# Reshaping a minibinder against a DUF559 protein

Our starting design is a 63-residue minibinder that lays one strand and two helices against a DUF559 domain-containing protein from Micromonospora.

Here is the target: MIVHQLTIAPDQVGLVQGIMATGSLRTLTDLLLREERYPAICLLDSALSRGLVSGEDLLRIPGLIRGRRGAVAARGYLAEADGRAQSPLETRTRLRCVDGKVPPDALQLAVRDDDGYLLGVGDLGWRGPKVIAEADGRGAHDSPQAVFADRRRQNRLVNAGWTVLRFTWADTLHPEYIPWTVREAIGAVRSAR

And here is the starting binder: SMTITYTKSDDSKATPAEVEELLFLVALSKSMTGGEPEELEKAFNRATEPLKDEGIDASLTVN

Predicted structure:
Amino acid sequence: MIVHQLTIAPDQVGLVQGIMATGSLRTLTDLLLREERYPAICLLDSALSRGLVSGEDLLRIPGLIRGRRGAVAARGYLAEADGRAQSPLETRTRLRCVDGKVPPDALQLAVRDDDGYLLGVGDLGWRGPKVIAEADGRGAHDSPQAVFADRRRQNRLVNAGWTVLRFTWADTLHPEYIPWTVREAIGAVRSAR
Amino acid sequence: SMTITYTKSDDSKATPAEVEELLFLVALSKSMTGGEPEELEKAFNRATEPLKDEGIDASLTVN
């Protein structure tokens, strides 16, 4: 048995334009039938967000999965997909909140001051209590300029009266921490009124 | 960096089409896991299971 190896450069891997021909949609569909809910919805959200599939493409999938093992669950994943999520971390954070019965009322929430000036965009938002949850991924600190901008954006949101929570991938591995933390923030706001 | 390690039942190298499929499965696995190394390796290994019926046994290592 001869063992072969393929070494992959960091920028070599990505969904390529046109890769979602019939065969590529079948590969995605096969994964949806086999994967658990969180990774499946992460896949769908990422593909939608990056423009690699359209909502029209997703409409074809129920026909492709009809009568196959896993089809009921996969139809549920399609219904839960949301292309506004810009990373798998955002998707997992949202799903933890949904499962914890504190679903956000907005994704990619634009926060503006009284003059309509944009103060920032939060990943997940609860408008009433003015709570934002941020998916704090590694890409956010790629450059000193990006770190500065993120800190200043957060200060603008806090100064405008928003509570800003930040969650990591590790936090999403636990079913209760994220929804508990969001619920505590909402409760603290209501108690301070 | 990442390395795909694979064998084929006929000991041949992967064809260009097979290489594209393996790279596509890495990309899909990254989308499912956010690139977390242990999760990415597990997701890729699950995604390649059907290829075993086609004579390809593949795994991913994230360094």

The binder's first strand pairs with a target strand, with backbone hydrogen bonds from M2, I4 and Y6 to target I8, L6 and H4. Its first helix rests against the target's helices, and R46 in its second forms a salt bridge with target E35.

All structures and binding effects here are computed, not observed. We compare each mutant with the template, the best design so far. Residues belong to the binder unless I call them the target's.

## A27T/S31T/E49Q

In the first helix, A27 grazes target V13, while S31 touches target L43 and hydrogen-bonds to target S46. E49, in the second helix, brushes target R34. With all three mutated, computed binding goes down. T27 gains a hydrogen bond to the backbone of target G14, but T31 loses serine's bond and Q49 has no lasting contact. The losses may outweigh the gain.

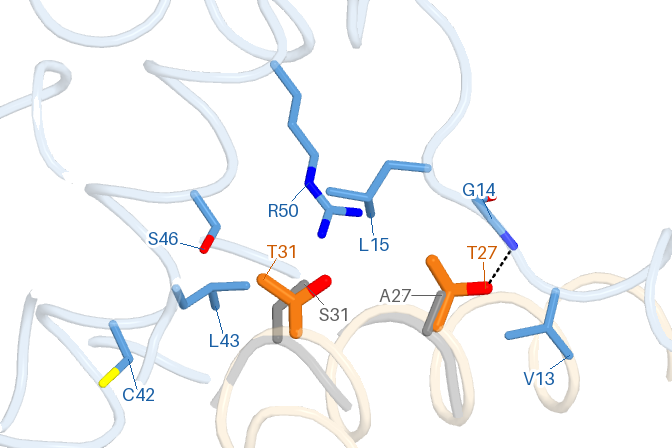
S31T and A27T near target V13, G14, L43 and S46, with old side chains gray, new ones orange and target residues blue. Only one of the repeated predictions is pictured each time, with dashes for its possible hydrogen bonds; the text goes by what most predictions agree on, which may be fewer bonds.

## T3Y

On the pairing strand, T3 lies against target Q5. Tyrosine here is predicted to improve binding, and this mutant becomes the template. Y3 touches the same glutamine, perhaps covering it more fully with its ring.

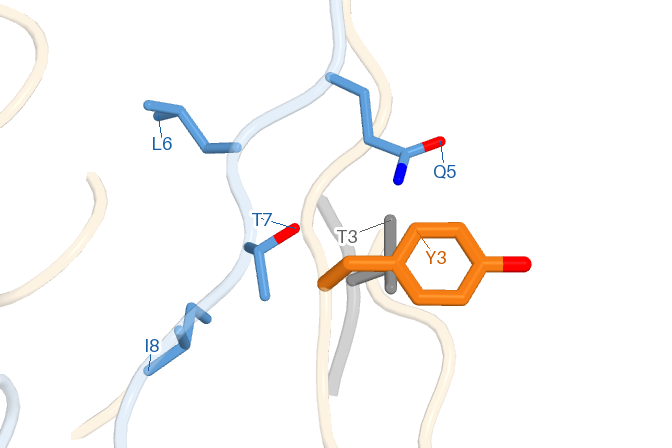
T3Y beside target Q5 and T7.

## Y3T/A27L/E36Q

Now Y3, on target Q5, reverts to threonine. A27, which skims target V13 and V16, becomes leucine, and loop residue E36, on target W169, becomes glutamine. Computed binding is about level, so the template stays. L27 reaches target V13, R50 and L52, which might offset giving up the tyrosine.

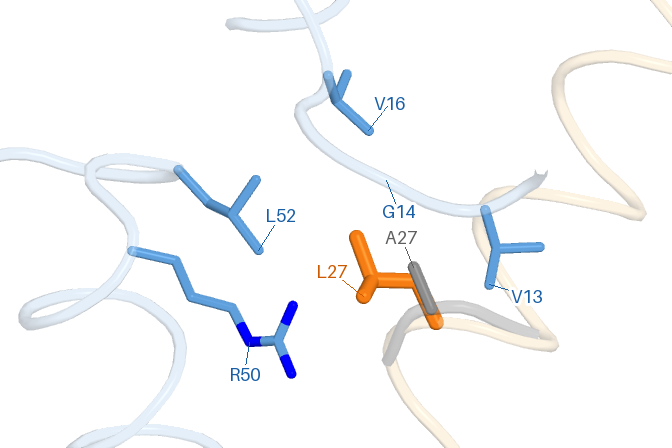
A27L among target V13, V16, R50 and L52.

## G34E/R46M/E49H

Loop residue G34 lightly touches target P88 and W169. R46 bonds to target R34 and E35, while E49 has no steady partner. The mutant is far inferior by the score and cannot be placed reliably on the target. Losing the salt bridge or the flexible glycine could each explain that.

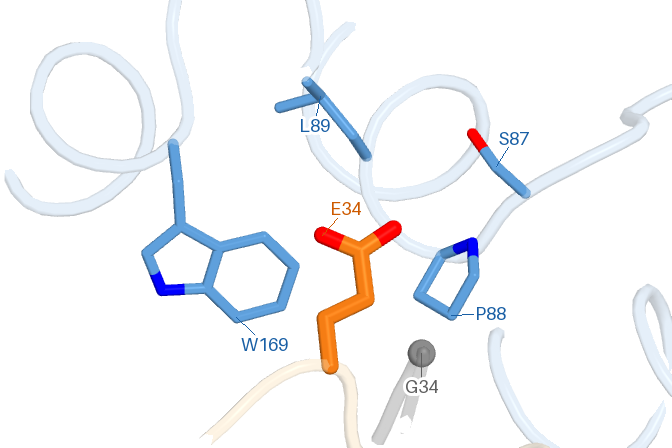
G34E near target P88 and W169.

## T5Y/T7I/L23Q

Back on the strand, T5 grazes target V3 and H4, and T7 meets target M1 and V3. From the first helix, L23 covers target I8. These mutations are predicted to impair binding severely, leaving no trustworthy pose. One suspect is a polar glutamine at a hydrophobic contact.

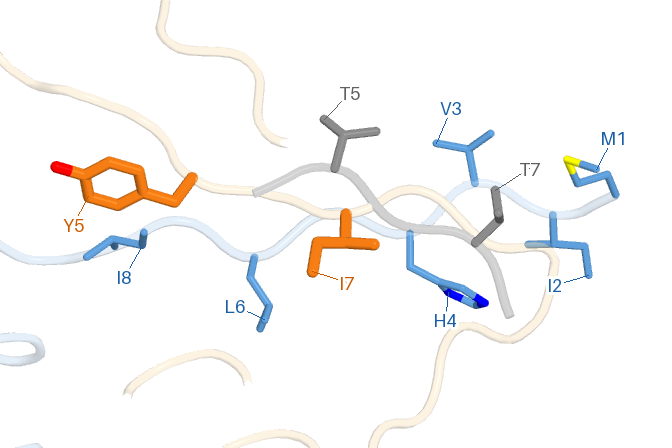
T7I and T5Y laid onto the earlier design's pose, near target M1, V3 and H4.

## S31D

In the template, S31 sits against target L43. Aspartate alone is computed to be highly unfavorable. Yet D31 hydrogen-bonds to target S46 and forms a salt bridge with target R50, so the contacts don't explain the result. In these surroundings, stripping water from the charge may cost more than the bonds repay.

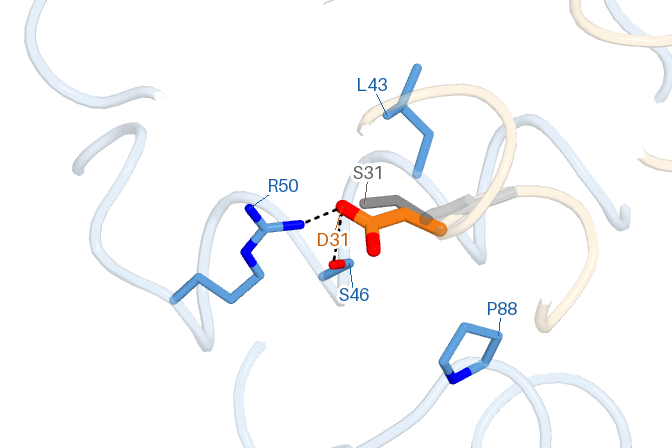
S31D with target L43, S46 and R50.

## E21Q

E21, in the first helix, just reaches target T27. The glutamine mutant is expected to be a weaker binder. Q21 holds no steady contact, and since its size hardly changes, the missing charge may be what matters.

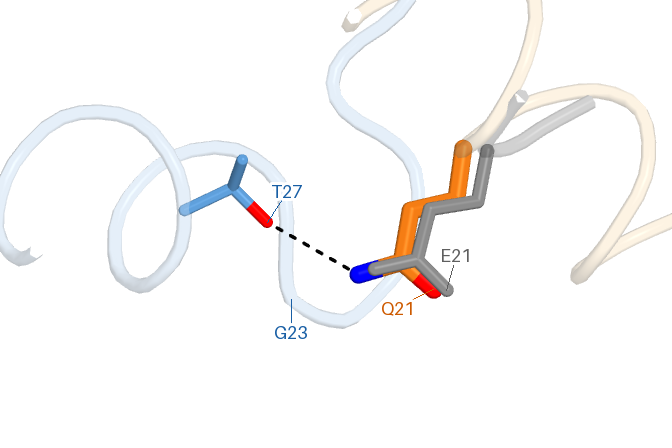
E21Q near target G23 and T27.

## E20F

Its neighbor E20 has no lasting contact with the target. With phenylalanine there, computed binding drops sharply, and the binder's placement becomes uncertain. No direct contact accounts for this, though a bulky ring might disturb how the helix sits.

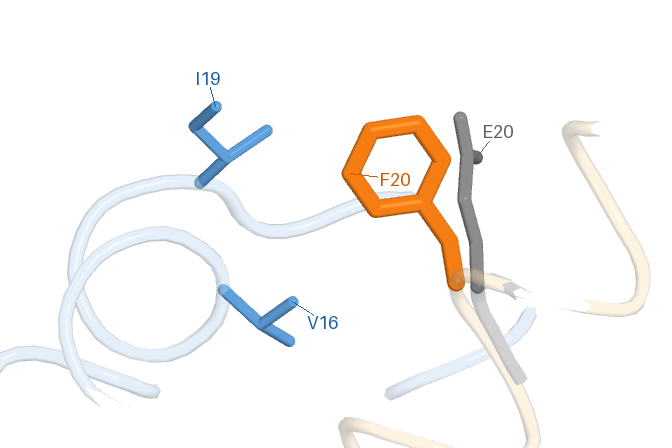
E20F near target V16 and I19.

## I4L/D11A/E21D

I4 pairs with target L6 and also touches target I8. Loop residue D11 holds target M1, I2 and H4, and E21 grazes target T27. This combination is far inferior by the score. Without a dependable pose, we cannot divide the blame among strand, loop and helix.

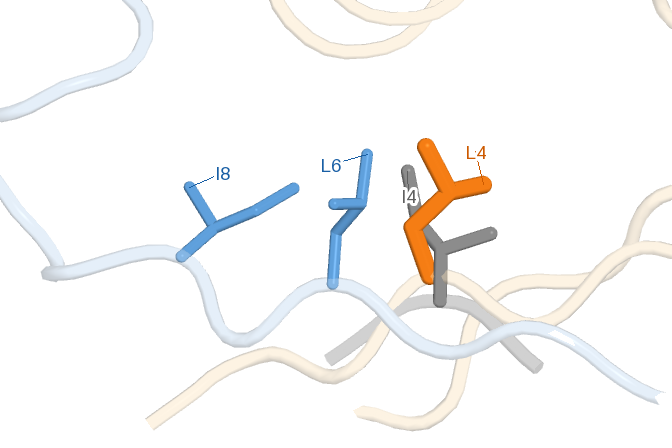
I4L beside target L6 and I8.

## V19F

V19 reaches from the first helix to target L6. Enlarging it to phenylalanine is predicted to impair binding. F19 still touches that leucine, but I4 stops packing against it, which suggests that the ring crowds a neighbor out.

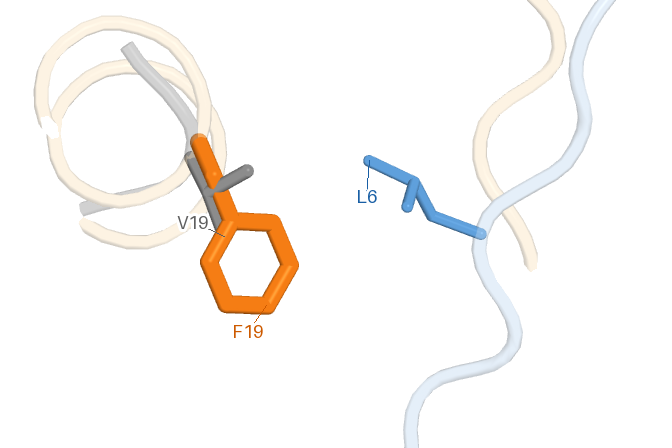
V19F against target L6.

## D11L/E21D/L28A

Again we have D11 at the target's N-terminus and E21 near target T27, now with first-helix L28, which rests on target L31 and L43. The mutant is inferior by the score. L11 loses the hydrogen bond to target I2, D21 has no stable partner, and A28 hardly reaches the two leucines. Thinner hydrophobic packing plausibly contributes.

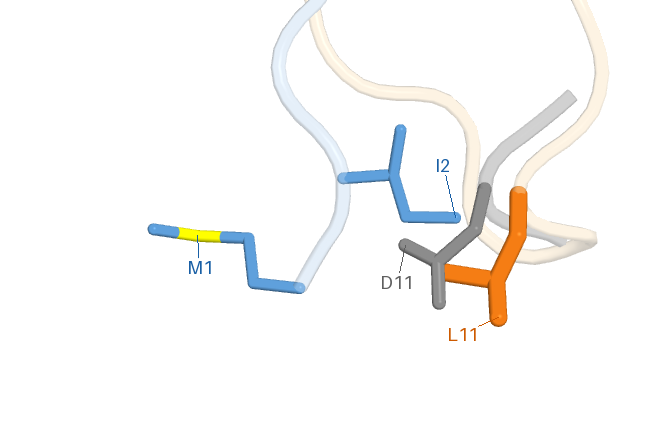
D11L beside target M1 and I2.

## F24V

F24, midway along the first helix, spans target M20, S24 and T27. Valine is computed to be unfavorable. Of those partners it keeps only target M20, and although nearby residues gain contacts, the position seems to need a longer reach.

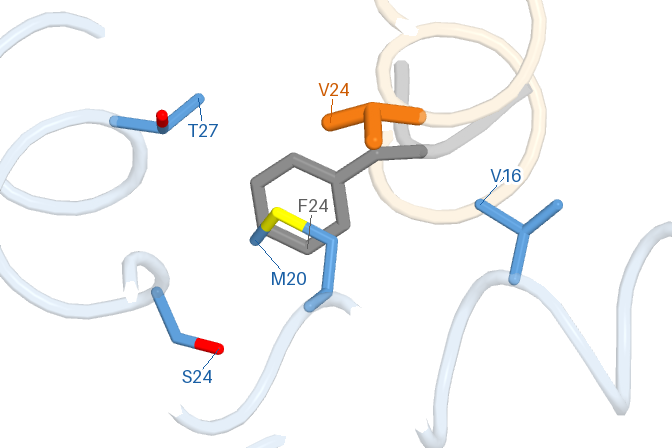
F24V with target M20, S24 and T27.

## Y6Q/L28Y/E49F

Y6 pairs with target H4 and lies against target L6, L28 covers target L31 and L43, and E49 has no regular partner. Computed binding falls steeply, and no convincing pose emerges. Removing a ring from the strand or forcing one in at position 28 could be responsible.

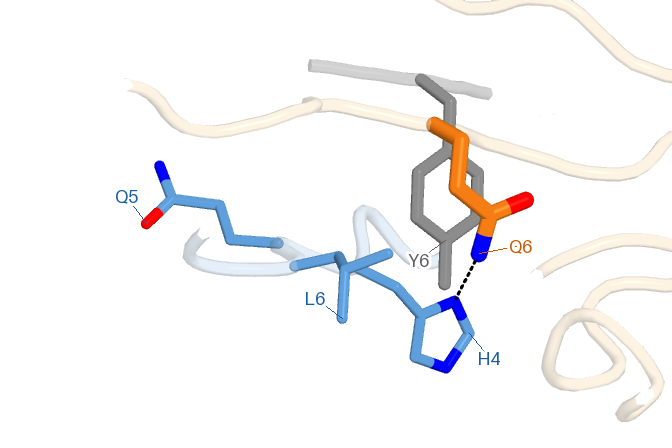
Y6Q beside target H4, Q5 and L6.

## F24R/L28M/S31D

These mutations run along one face of the first helix, where F24 touches target M20, S24 and T27, L28 touches target L31 and L43, and S31 also meets target L43. The mutant is superior by the score, and all three carry forward.

R24 lies along target M20, G23 and T27 and hydrogen-bonds to the backbone of target T22. Flexible M28 spreads across target S24, T27, L28, L31 and L43. D31 forms its salt bridge with target R50, and E21 gains a hydrogen bond to target T27.

Remember that S31D alone is strongly disfavored, even with that bridge. Its new neighbors may seat the helix in a way that accommodates the charge, or they may simply outweigh its cost.

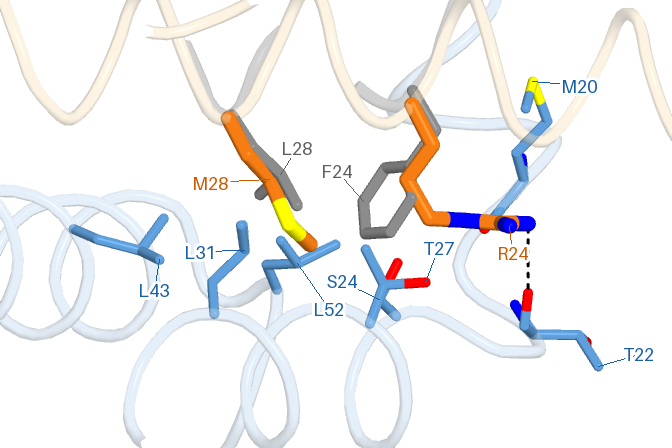
F24R and L28M among target M20, T22, T27, L31 and L43.

## Y3T/K13R/A27L

In this template, Y3 touches target Q5, loop residue K13 touches target H4, and A27 touches target Q17. The mutant is expected to be a stronger binder and becomes the template. T3 adds a hydrogen bond to target T7, R13 stays on target H4, and L27 fits against target V16, Q17 and M20.

We have seen Y3T and A27L make no net difference alongside E36Q. Leucine now has different partners, which may suit it better, but K13R could also contribute.

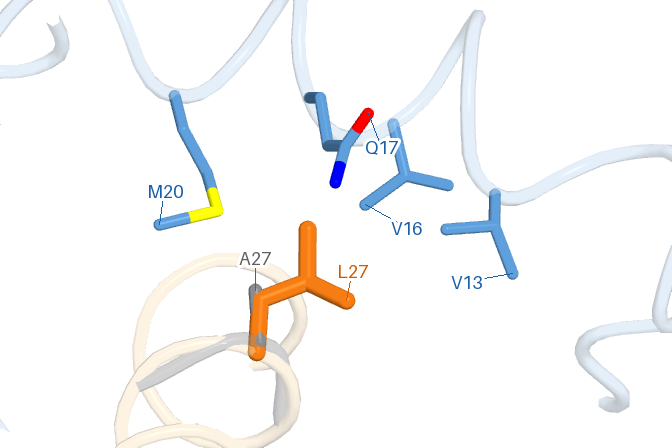
A27L among target V16, Q17 and M20.

## S1F/S12Q/A47E

S1 skims target I8, A9 and P10, the loop backbone at S12 bonds to target H4, and second-helix A47 grazes target L31. The set is computed to be very unfavorable. F1 gains packing and E47 forms a salt bridge with target R34, but E47 also sits close to target E35. That repulsion may matter, as may the contacts that E21, R24 and L25 lose with target T27.

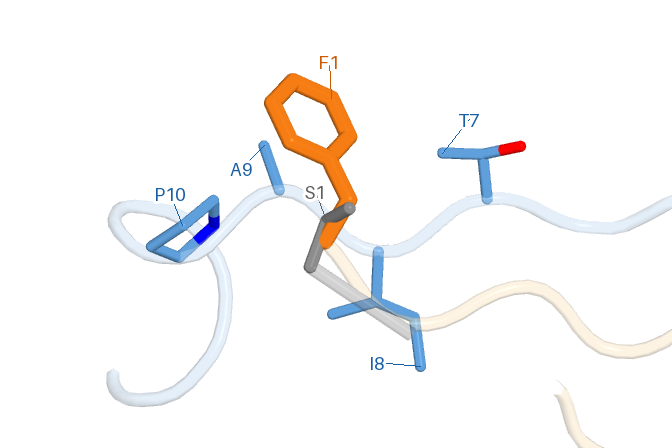
S1F near target T7, A9 and P10.

## T3S/I4L/D11A

T3 contacts target Q5 and T7, I4 pairs with target L6, and D11 holds the target's N-terminus. Predicted binding is essentially unchanged, and we keep the template. S3 hydrogen-bonds to target Q5, L4 preserves the strand pairing, and A11 touches only target I2. So I4L and D11A are tolerated here, and their earlier result may reflect E21D or the different background.

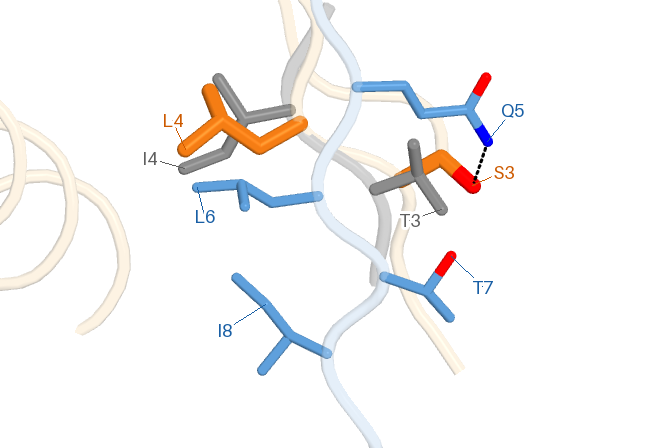
I4L and T3S along target Q5, L6, T7 and I8.

## K30R

K30, in the first helix, makes only glancing contact with target P88. Arginine is neither superior nor inferior by the score, so the template stands. R30 keeps the charge and merely brushes target V13, Q17 and P88, probably too lightly to matter.

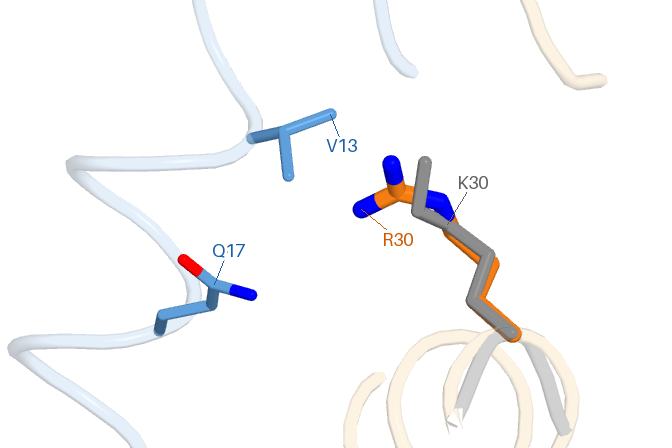
K30R near target V13 and Q17.

## K13R/F24R/A27L/L28M/S31D

The best design carries these five mutations, with position 3 back at threonine, and is predicted to bind far better than the start.

Its sequence is: SMTITYTKSDDSRATPAEVEELLRLVLMSKDMTGGEPEELEKAFNRATEPLKDEGIDASLTVN

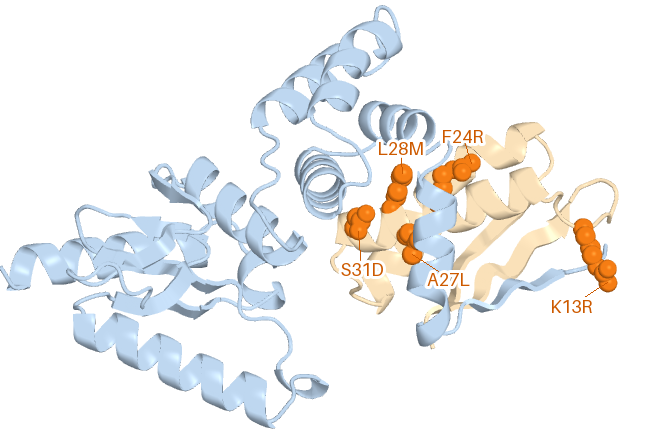
The whole final complex, with the target pale blue, the binder pale orange and side chains that differ from the start as orange spheres.

So what does this target want? The predictions favor a strand that pairs through positions 2, 4 and 6 with target I8, L6 and H4, using hydrophobic or aromatic side chains, with a compact V19 alongside. On the first helix, they favor a combination: a long, hydrogen-bonding arginine at 24, leucine at 27 and a flexible methionine at 28. Aspartate at 31, facing target R50, is favored only in the company of R24 and M28. They also support keeping E21 by target T27 and, less directly, L23 on target I8 and R46 by target E35.

They argue against phenylalanine at 19 or 20 and a short side chain at 24. More tentatively, since other mutations came along, they disfavor alanine or tyrosine at 28 and an added acid beside target E35.